Editing an antibody Fv against exodeoxyribonuclease III

The target is exodeoxyribonuclease III from Pseudocrenilabrinae, possibly a single domain of it: HGVKPVCFNNLSIMSWNVKGLNNSIKKNKILSFIKSKKCDIAFVQETHLLPQDSQKLCMGWVGYVGAASGTSKSRGVATLIGKHLQFKCIQKSKDDAGRMMLMLCEIQGKTVILANVYDECPYRPFSRSSMGSTKSFPERLYNTVRLF

The starting Fv, numbered sequentially along each chain: VH: DVQLQESGPSLVKPSQTLSLTCSVTGDSISSNIWSWIRKFPGNRLEYMGYVFAEGIAFYNPSLKSRISITRDTSKNQYYLDLNSVTTEDTATYYCANYPLAYWGQGTLVTVSA VL: DIVLTQSPATLSVTPGNSVSLSCRASQSVDKLLHWYQQKSHESPRLLIKAATYRDSGIPSRFSGSGSGTDFTLSINSVETEDFGMYFCQQSEDDNPTFGGGTKLEIK

Every structure and outcome here is a computed prediction, not a laboratory measurement.

Problem: Is heavy-chain S31I + P99Y likely to gain or lose affinity relative to the starting design?

Solution: It is predicted to lose a great deal. Ser31 in CDR-H1 only grazes the target's Phe148, while Pro99 in CDR-H3 rests on target Ile90. Both replacements are bulkier and may crowd the interface, but the variant has no reliable pose to confirm this. Neither is kept.

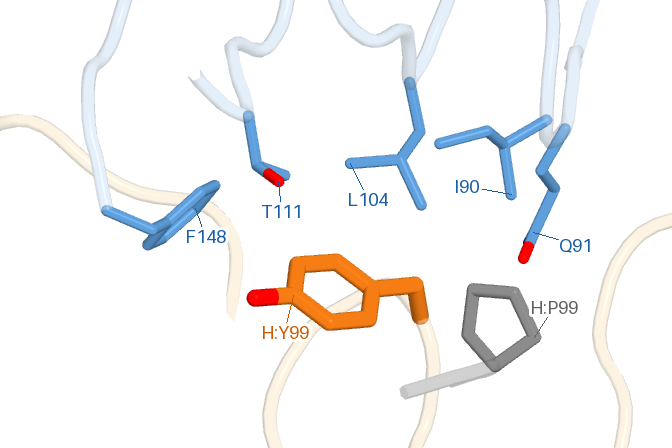
Heavy-chain P99Y near target Ile90, Gln91 and Leu104, with the old side chain gray, the new one orange and target residues blue. Each close-up shows one of several predicted models, with close polar atoms joined by dashes; the text counts only contacts that most of the models share.

Problem: How does light-chain D30T + E92D compare with the starting design?

Solution: Its predicted affinity falls far short. In CDR-L1, Thr30 loses aspartate's faint contact with target Tyr64. In CDR-L3, Asp92 keeps the salt bridge to target Lys92, but the pose shifts and heavy-chain Tyr50 loses its hydrogen bond to target Gln91. The shorter acid may pull the Fv out of position, though either edit could be responsible. Both are dropped.

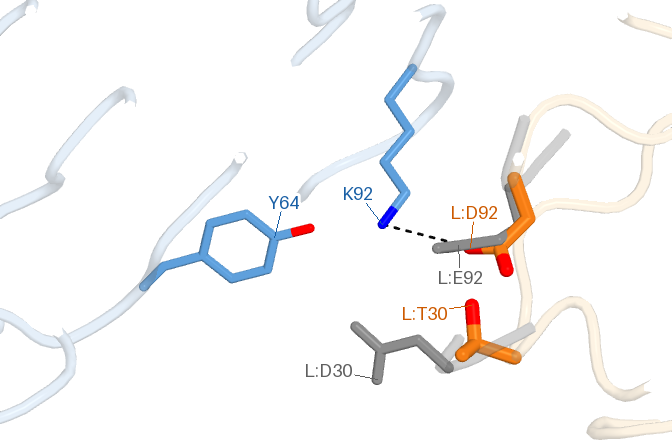
Light-chain D30T + E92D with target Tyr64 and Lys92.

Problem: Is heavy-chain Y98Q + light-chain L32Y a weaker or stronger partner?

Solution: Much weaker, the model suggests. Tyr98 in CDR-H3 brushes target Leu104, and Leu32 in CDR-L1 lies along the target strand from Cys89 to Lys92. A tyrosine may be too large against that strand, but no dependable pose emerges and the edits cannot be separated. The starting design stays.

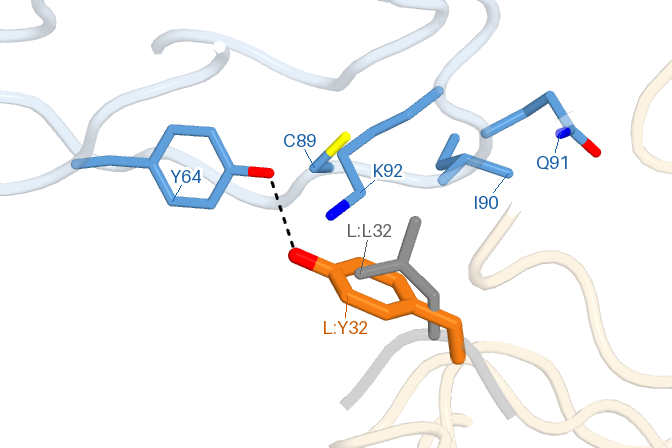
Light-chain L32Y beside target Cys89 through Lys92.

Problem: Is heavy-chain N32G + F52W likely to gain or lose affinity?

Solution: Neither; predicted affinity holds. In CDR-H2, Trp52 retains phenylalanine's contacts with target Ser93, Leu102 and Ile113, adds Met103 and Leu104, and hydrogen-bonds to Ser93. In CDR-H1, Gly32 gives up most of asparagine's packing on target Phe148, and the pose shifts. Gains and losses may cancel. The pair is not adopted.

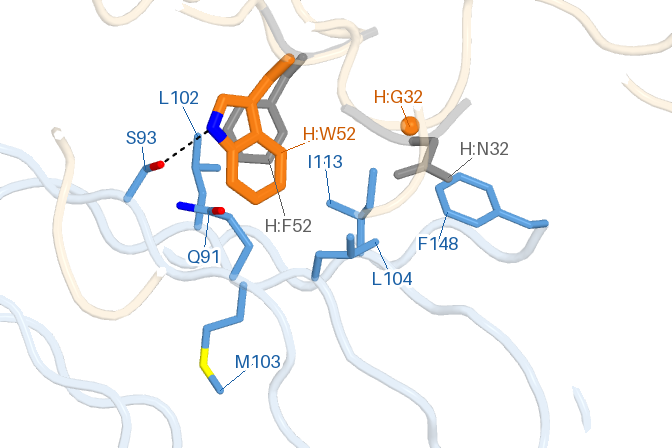
Heavy-chain N32G + F52W with target Ser93, Leu102, Ile113 and Phe148.

Problem: How does heavy-chain L100V compare with the best design so far?

Solution: The two match closely in predicted affinity. Neither leucine nor valine at this CDR-H3 position keeps contact with the target, which probably explains the indifference. Leucine stays.

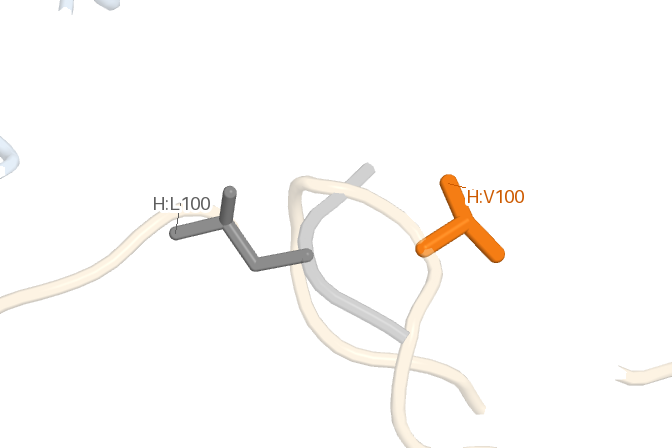
Heavy-chain L100V, with the old binder laid onto the new pose and no target residue close enough to draw.

Problem: Is heavy-chain F58Y a weaker or stronger partner?

Solution: Far weaker, by prediction. Phe58 in CDR-H2 sits against target Ser93, Met100 and Leu102. Tyrosine adds only a hydroxyl, yet the model can no longer place the Fv with confidence. This largely greasy patch may offer that hydroxyl neither room nor a partner. Phenylalanine stays.

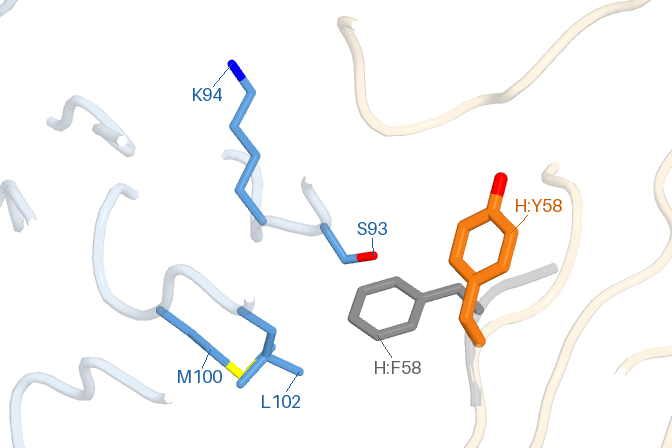
Heavy-chain F58Y laid onto the earlier pose, near target Ser93, Met100 and Leu102.

Problem: Is heavy-chain I56P + light-chain P96L likely to gain or lose affinity?

Solution: A large loss is expected. Ile56 in CDR-H2 leans on target Tyr123 and Leu141, while Pro96 in CDR-L3 just reaches target Gln91. Adding or removing a proline can reshape a loop, but without a trustworthy pose neither edit can be singled out. The pair is discarded.

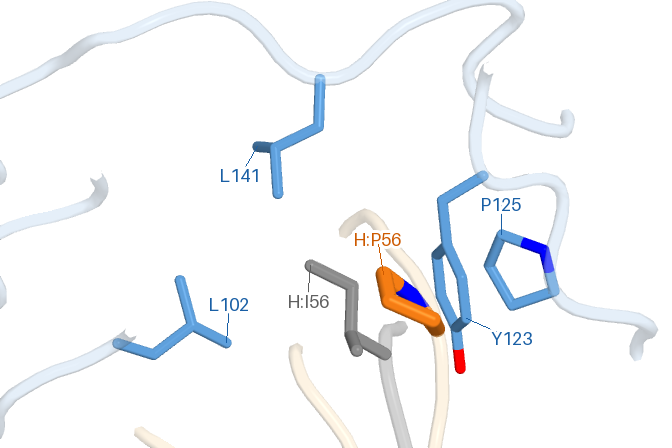
Heavy-chain I56P laid onto the earlier pose, near target Leu102, Tyr123 and Leu141.

Problem: How does heavy-chain F52N compare with the best design so far?

Solution: It falls far below it in predicted affinity, with no settled pose. A small polar amide probably cannot cover target Leu102 and Ile113 as phenylalanine does. Since tryptophan is tolerated alongside N32G, the site seems to need a large, mostly nonpolar ring. Phe52 stays.

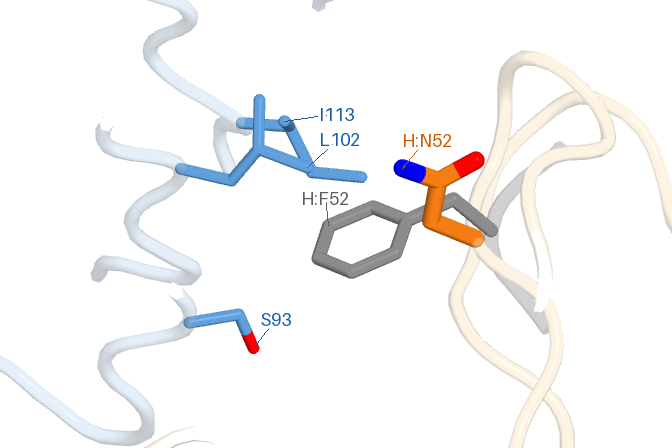
Heavy-chain F52N laid onto the earlier pose, with target Ser93, Leu102 and Ile113.

Problem: Is heavy-chain I56P + light-chain L32I a weaker or stronger partner?

Solution: Stronger, the model suggests. Pro56 trades isoleucine's contacts with target Tyr123 and Leu141 for Met100 and Leu102, a nonpolar surface suited to its ring. Ile32 releases target Gln91 but still covers Cys89, Ile90 and Lys92. Credit cannot be divided, although the result casts suspicion on P96L in the earlier pairing. Both edits enter the best design so far.

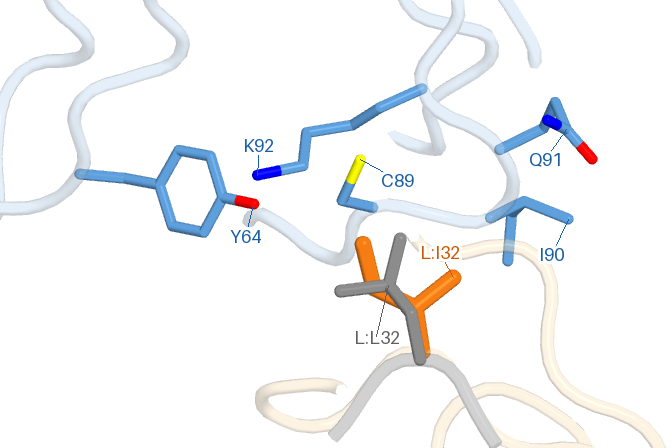
Light-chain L32I against target Cys89 through Lys92.

Problem: Is light-chain D30E likely to gain or lose affinity?

Solution: It is predicted to gain. Asp30 now hydrogen-bonds to target Tyr64. Glutamate preserves that bond, packs against the ring and forms a salt bridge with target Lys92. Its extra methylene plausibly gives the charge the reach it needs. The edit is carried forward.

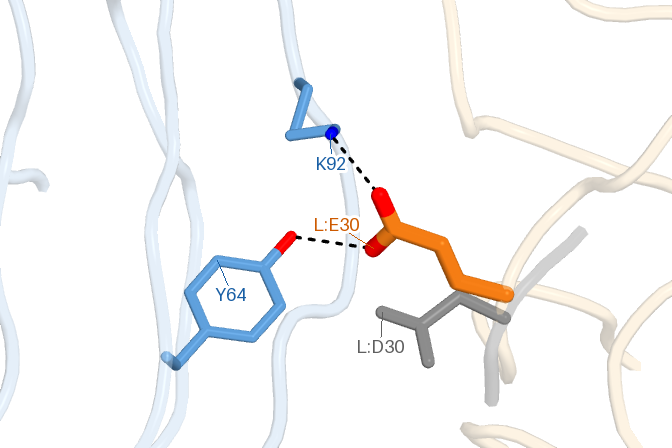
Light-chain D30E with target Tyr64 and Lys92.

Problem: How does light-chain I32M + S91T compare with the best design so far?

Solution: It falls short in predicted affinity. Met32 adds contact with target Gln91, and Thr91 in CDR-L3 adds a hydrogen bond to the backbone of target Ile90. However, light-chain His34 and Ala50 lose their packing on target Ile90 and Lys88, and heavy-chain Phe58 leaves target Met100. The longer methionine or branched threonine may unseat these neighbours. Neither is kept.

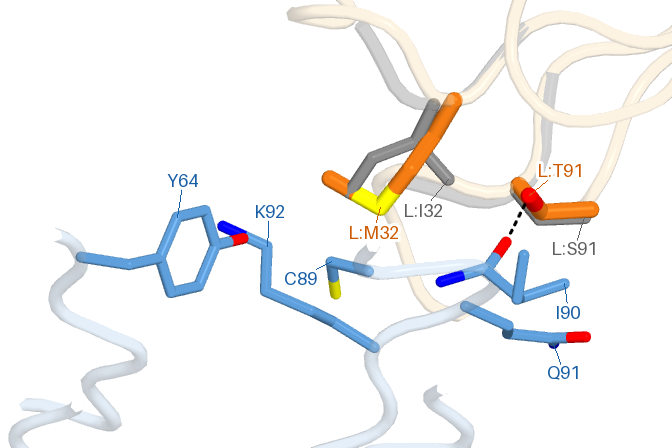
Light-chain I32M + S91T along target Cys89 through Lys92.

Problem: Is light-chain D94S a weaker or stronger partner?

Solution: Stronger, by prediction. Asp94 in CDR-L3 merely rests on target Ser93, whereas serine hydrogen-bonds to the backbone of target Lys94. Light-chain Ser91 also gains a backbone hydrogen bond with target Gln91. A small neutral hydroxyl may let the loop settle better along the strand. The edit is carried forward.

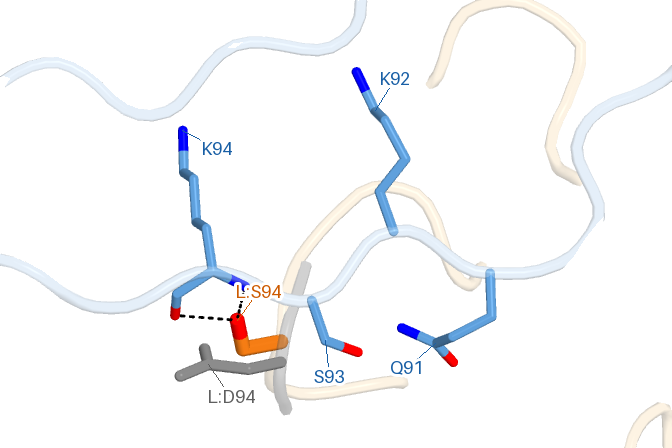
Light-chain D94S beside target Gln91 through Lys94.

Problem: Is heavy-chain L100K likely to gain or lose affinity?

Solution: Predicted affinity hardly moves, although neighbouring Pro99 slips off target Ile90. Like leucine and valine, lysine makes no lasting target contact here, so its charge probably has little to act on. Leucine stays.

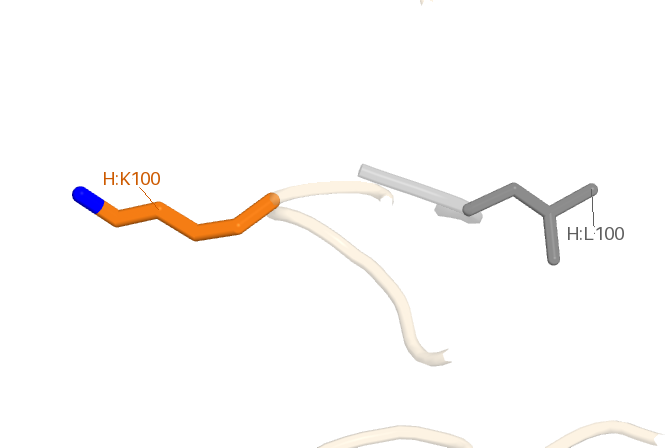
Heavy-chain L100K, with the old binder laid onto the new pose and no target residue close enough to draw.

Problem: How does heavy-chain N32G + F52W compare when made on the current best design?

Solution: Predicted affinity is again a close match. Trp52 makes the same extra contacts as before and also reaches target Phe126, while Gly32 again loosens from target Phe148. Target Gln91 loses packing from heavy-chain Tyr50 and backbone hydrogen bonds from light-chain Ser91 and Asp93, perhaps offsetting the larger ring. The pair is left out.

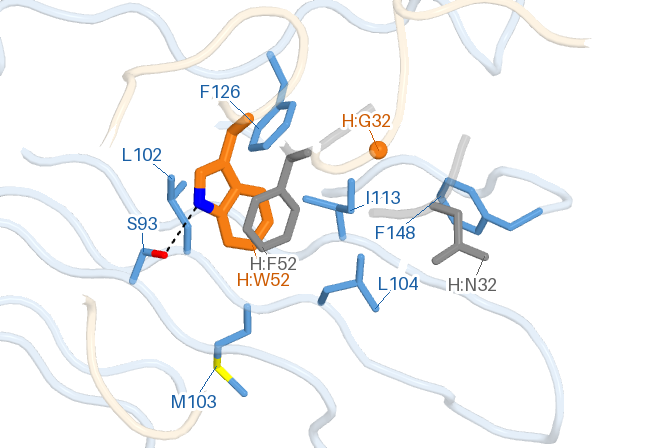
Heavy-chain N32G + F52W with target Ser93, Leu102, Phe126 and Phe148.

Problem: Is heavy-chain E54G a weaker or stronger partner?

Solution: Apparently neither, in the model. Glu54 in CDR-H2 forms salt bridges with target Arg140 and Arg146, while glycine only skims target Phe126. The contacts do not explain why so little changes, though salt bridges exposed to water often contribute little. Glutamate stays.

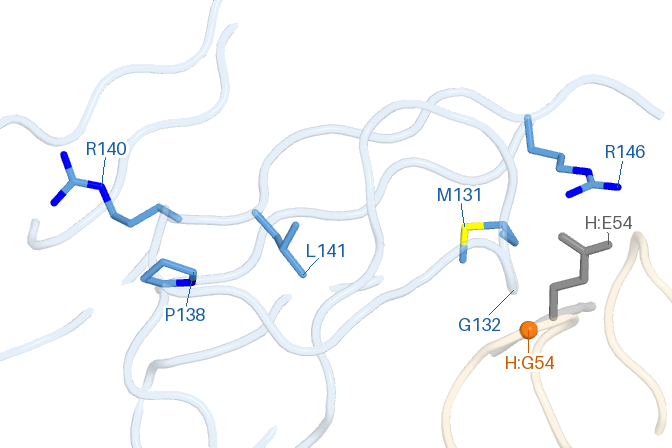
Heavy-chain E54G near target Arg140 and Arg146.

Problem: Is light-chain S91I likely to gain or lose affinity?

Solution: It is expected to lose heavily. Ile91 keeps serine's backbone pairing with target Lys92 and its packing on Gln91, but loses the hydrogen bonds to Gln91. Heavy-chain Ile33 and Tyr50 also lose hold of that glutamine. A branched, nonpolar side chain seems to disrupt this polar junction, and branching could also have hurt the threonine variant. Serine stays.

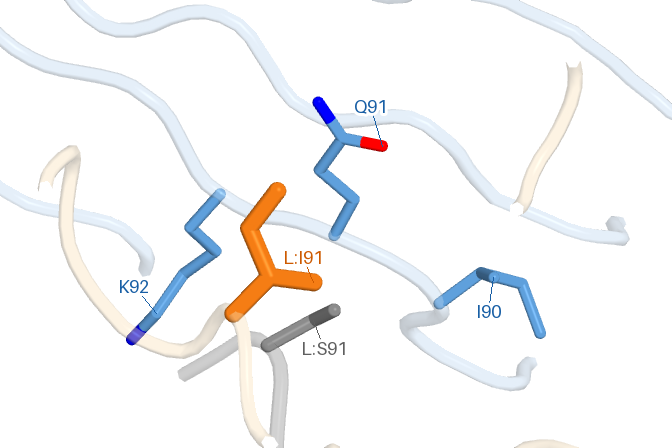
Light-chain S91I with target Ile90, Gln91 and Lys92.

The best design overall combines heavy-chain I56P with light-chain D30E + L32I + D94S. Its interface is confidently modelled, and it is predicted to bind far better than the start.

Its sequence is: VH: DVQLQESGPSLVKPSQTLSLTCSVTGDSISSNIWSWIRKFPGNRLEYMGYVFAEGPAFYNPSLKSRISITRDTSKNQYYLDLNSVTTEDTATYYCANYPLAYWGQGTLVTVSA VL: DIVLTQSPATLSVTPGNSVSLSCRASQSVEKILHWYQQKSHESPRLLIKAATYRDSGIPSRFSGSGSGTDFTLSINSVETEDFGMYFCQQSEDSNPTFGGGTKLEIK

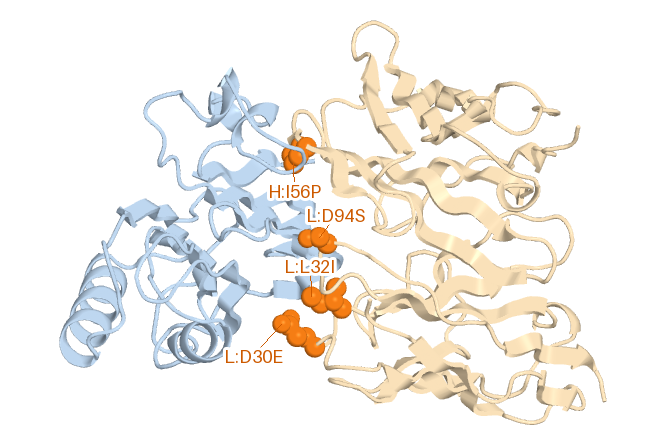
The final complex, with the target pale blue, the binder pale orange and side chains that differ from the start as orange spheres.

The predictions favor a binder that follows the target strand from Lys88 to Lys94. On the light chain, they favor small hydroxyl side chains at 91 and 94 for hydrogen bonding, a compact aliphatic residue such as isoleucine at 32, and glutamates at 30 and 92 to reach target Lys92. On the heavy chain, they favor nonpolar cover for target Met100, Leu102 and Ile113, supplied by aromatic rings at 52 and 58 and by Pro56, with Tyr50 bonding to target Gln91 and Ser93. Heavy-chain 54 and 100 tolerate the replacements tried.

The clearest things to avoid, by prediction, are a small polar residue at heavy-chain 52, an added hydroxyl at heavy-chain 58 and branched bulk at light-chain 91. Larger residues at light-chain 32 or heavy-chain 99, and loss of light-chain Pro96, are also suspect, though each is tested only alongside another edit.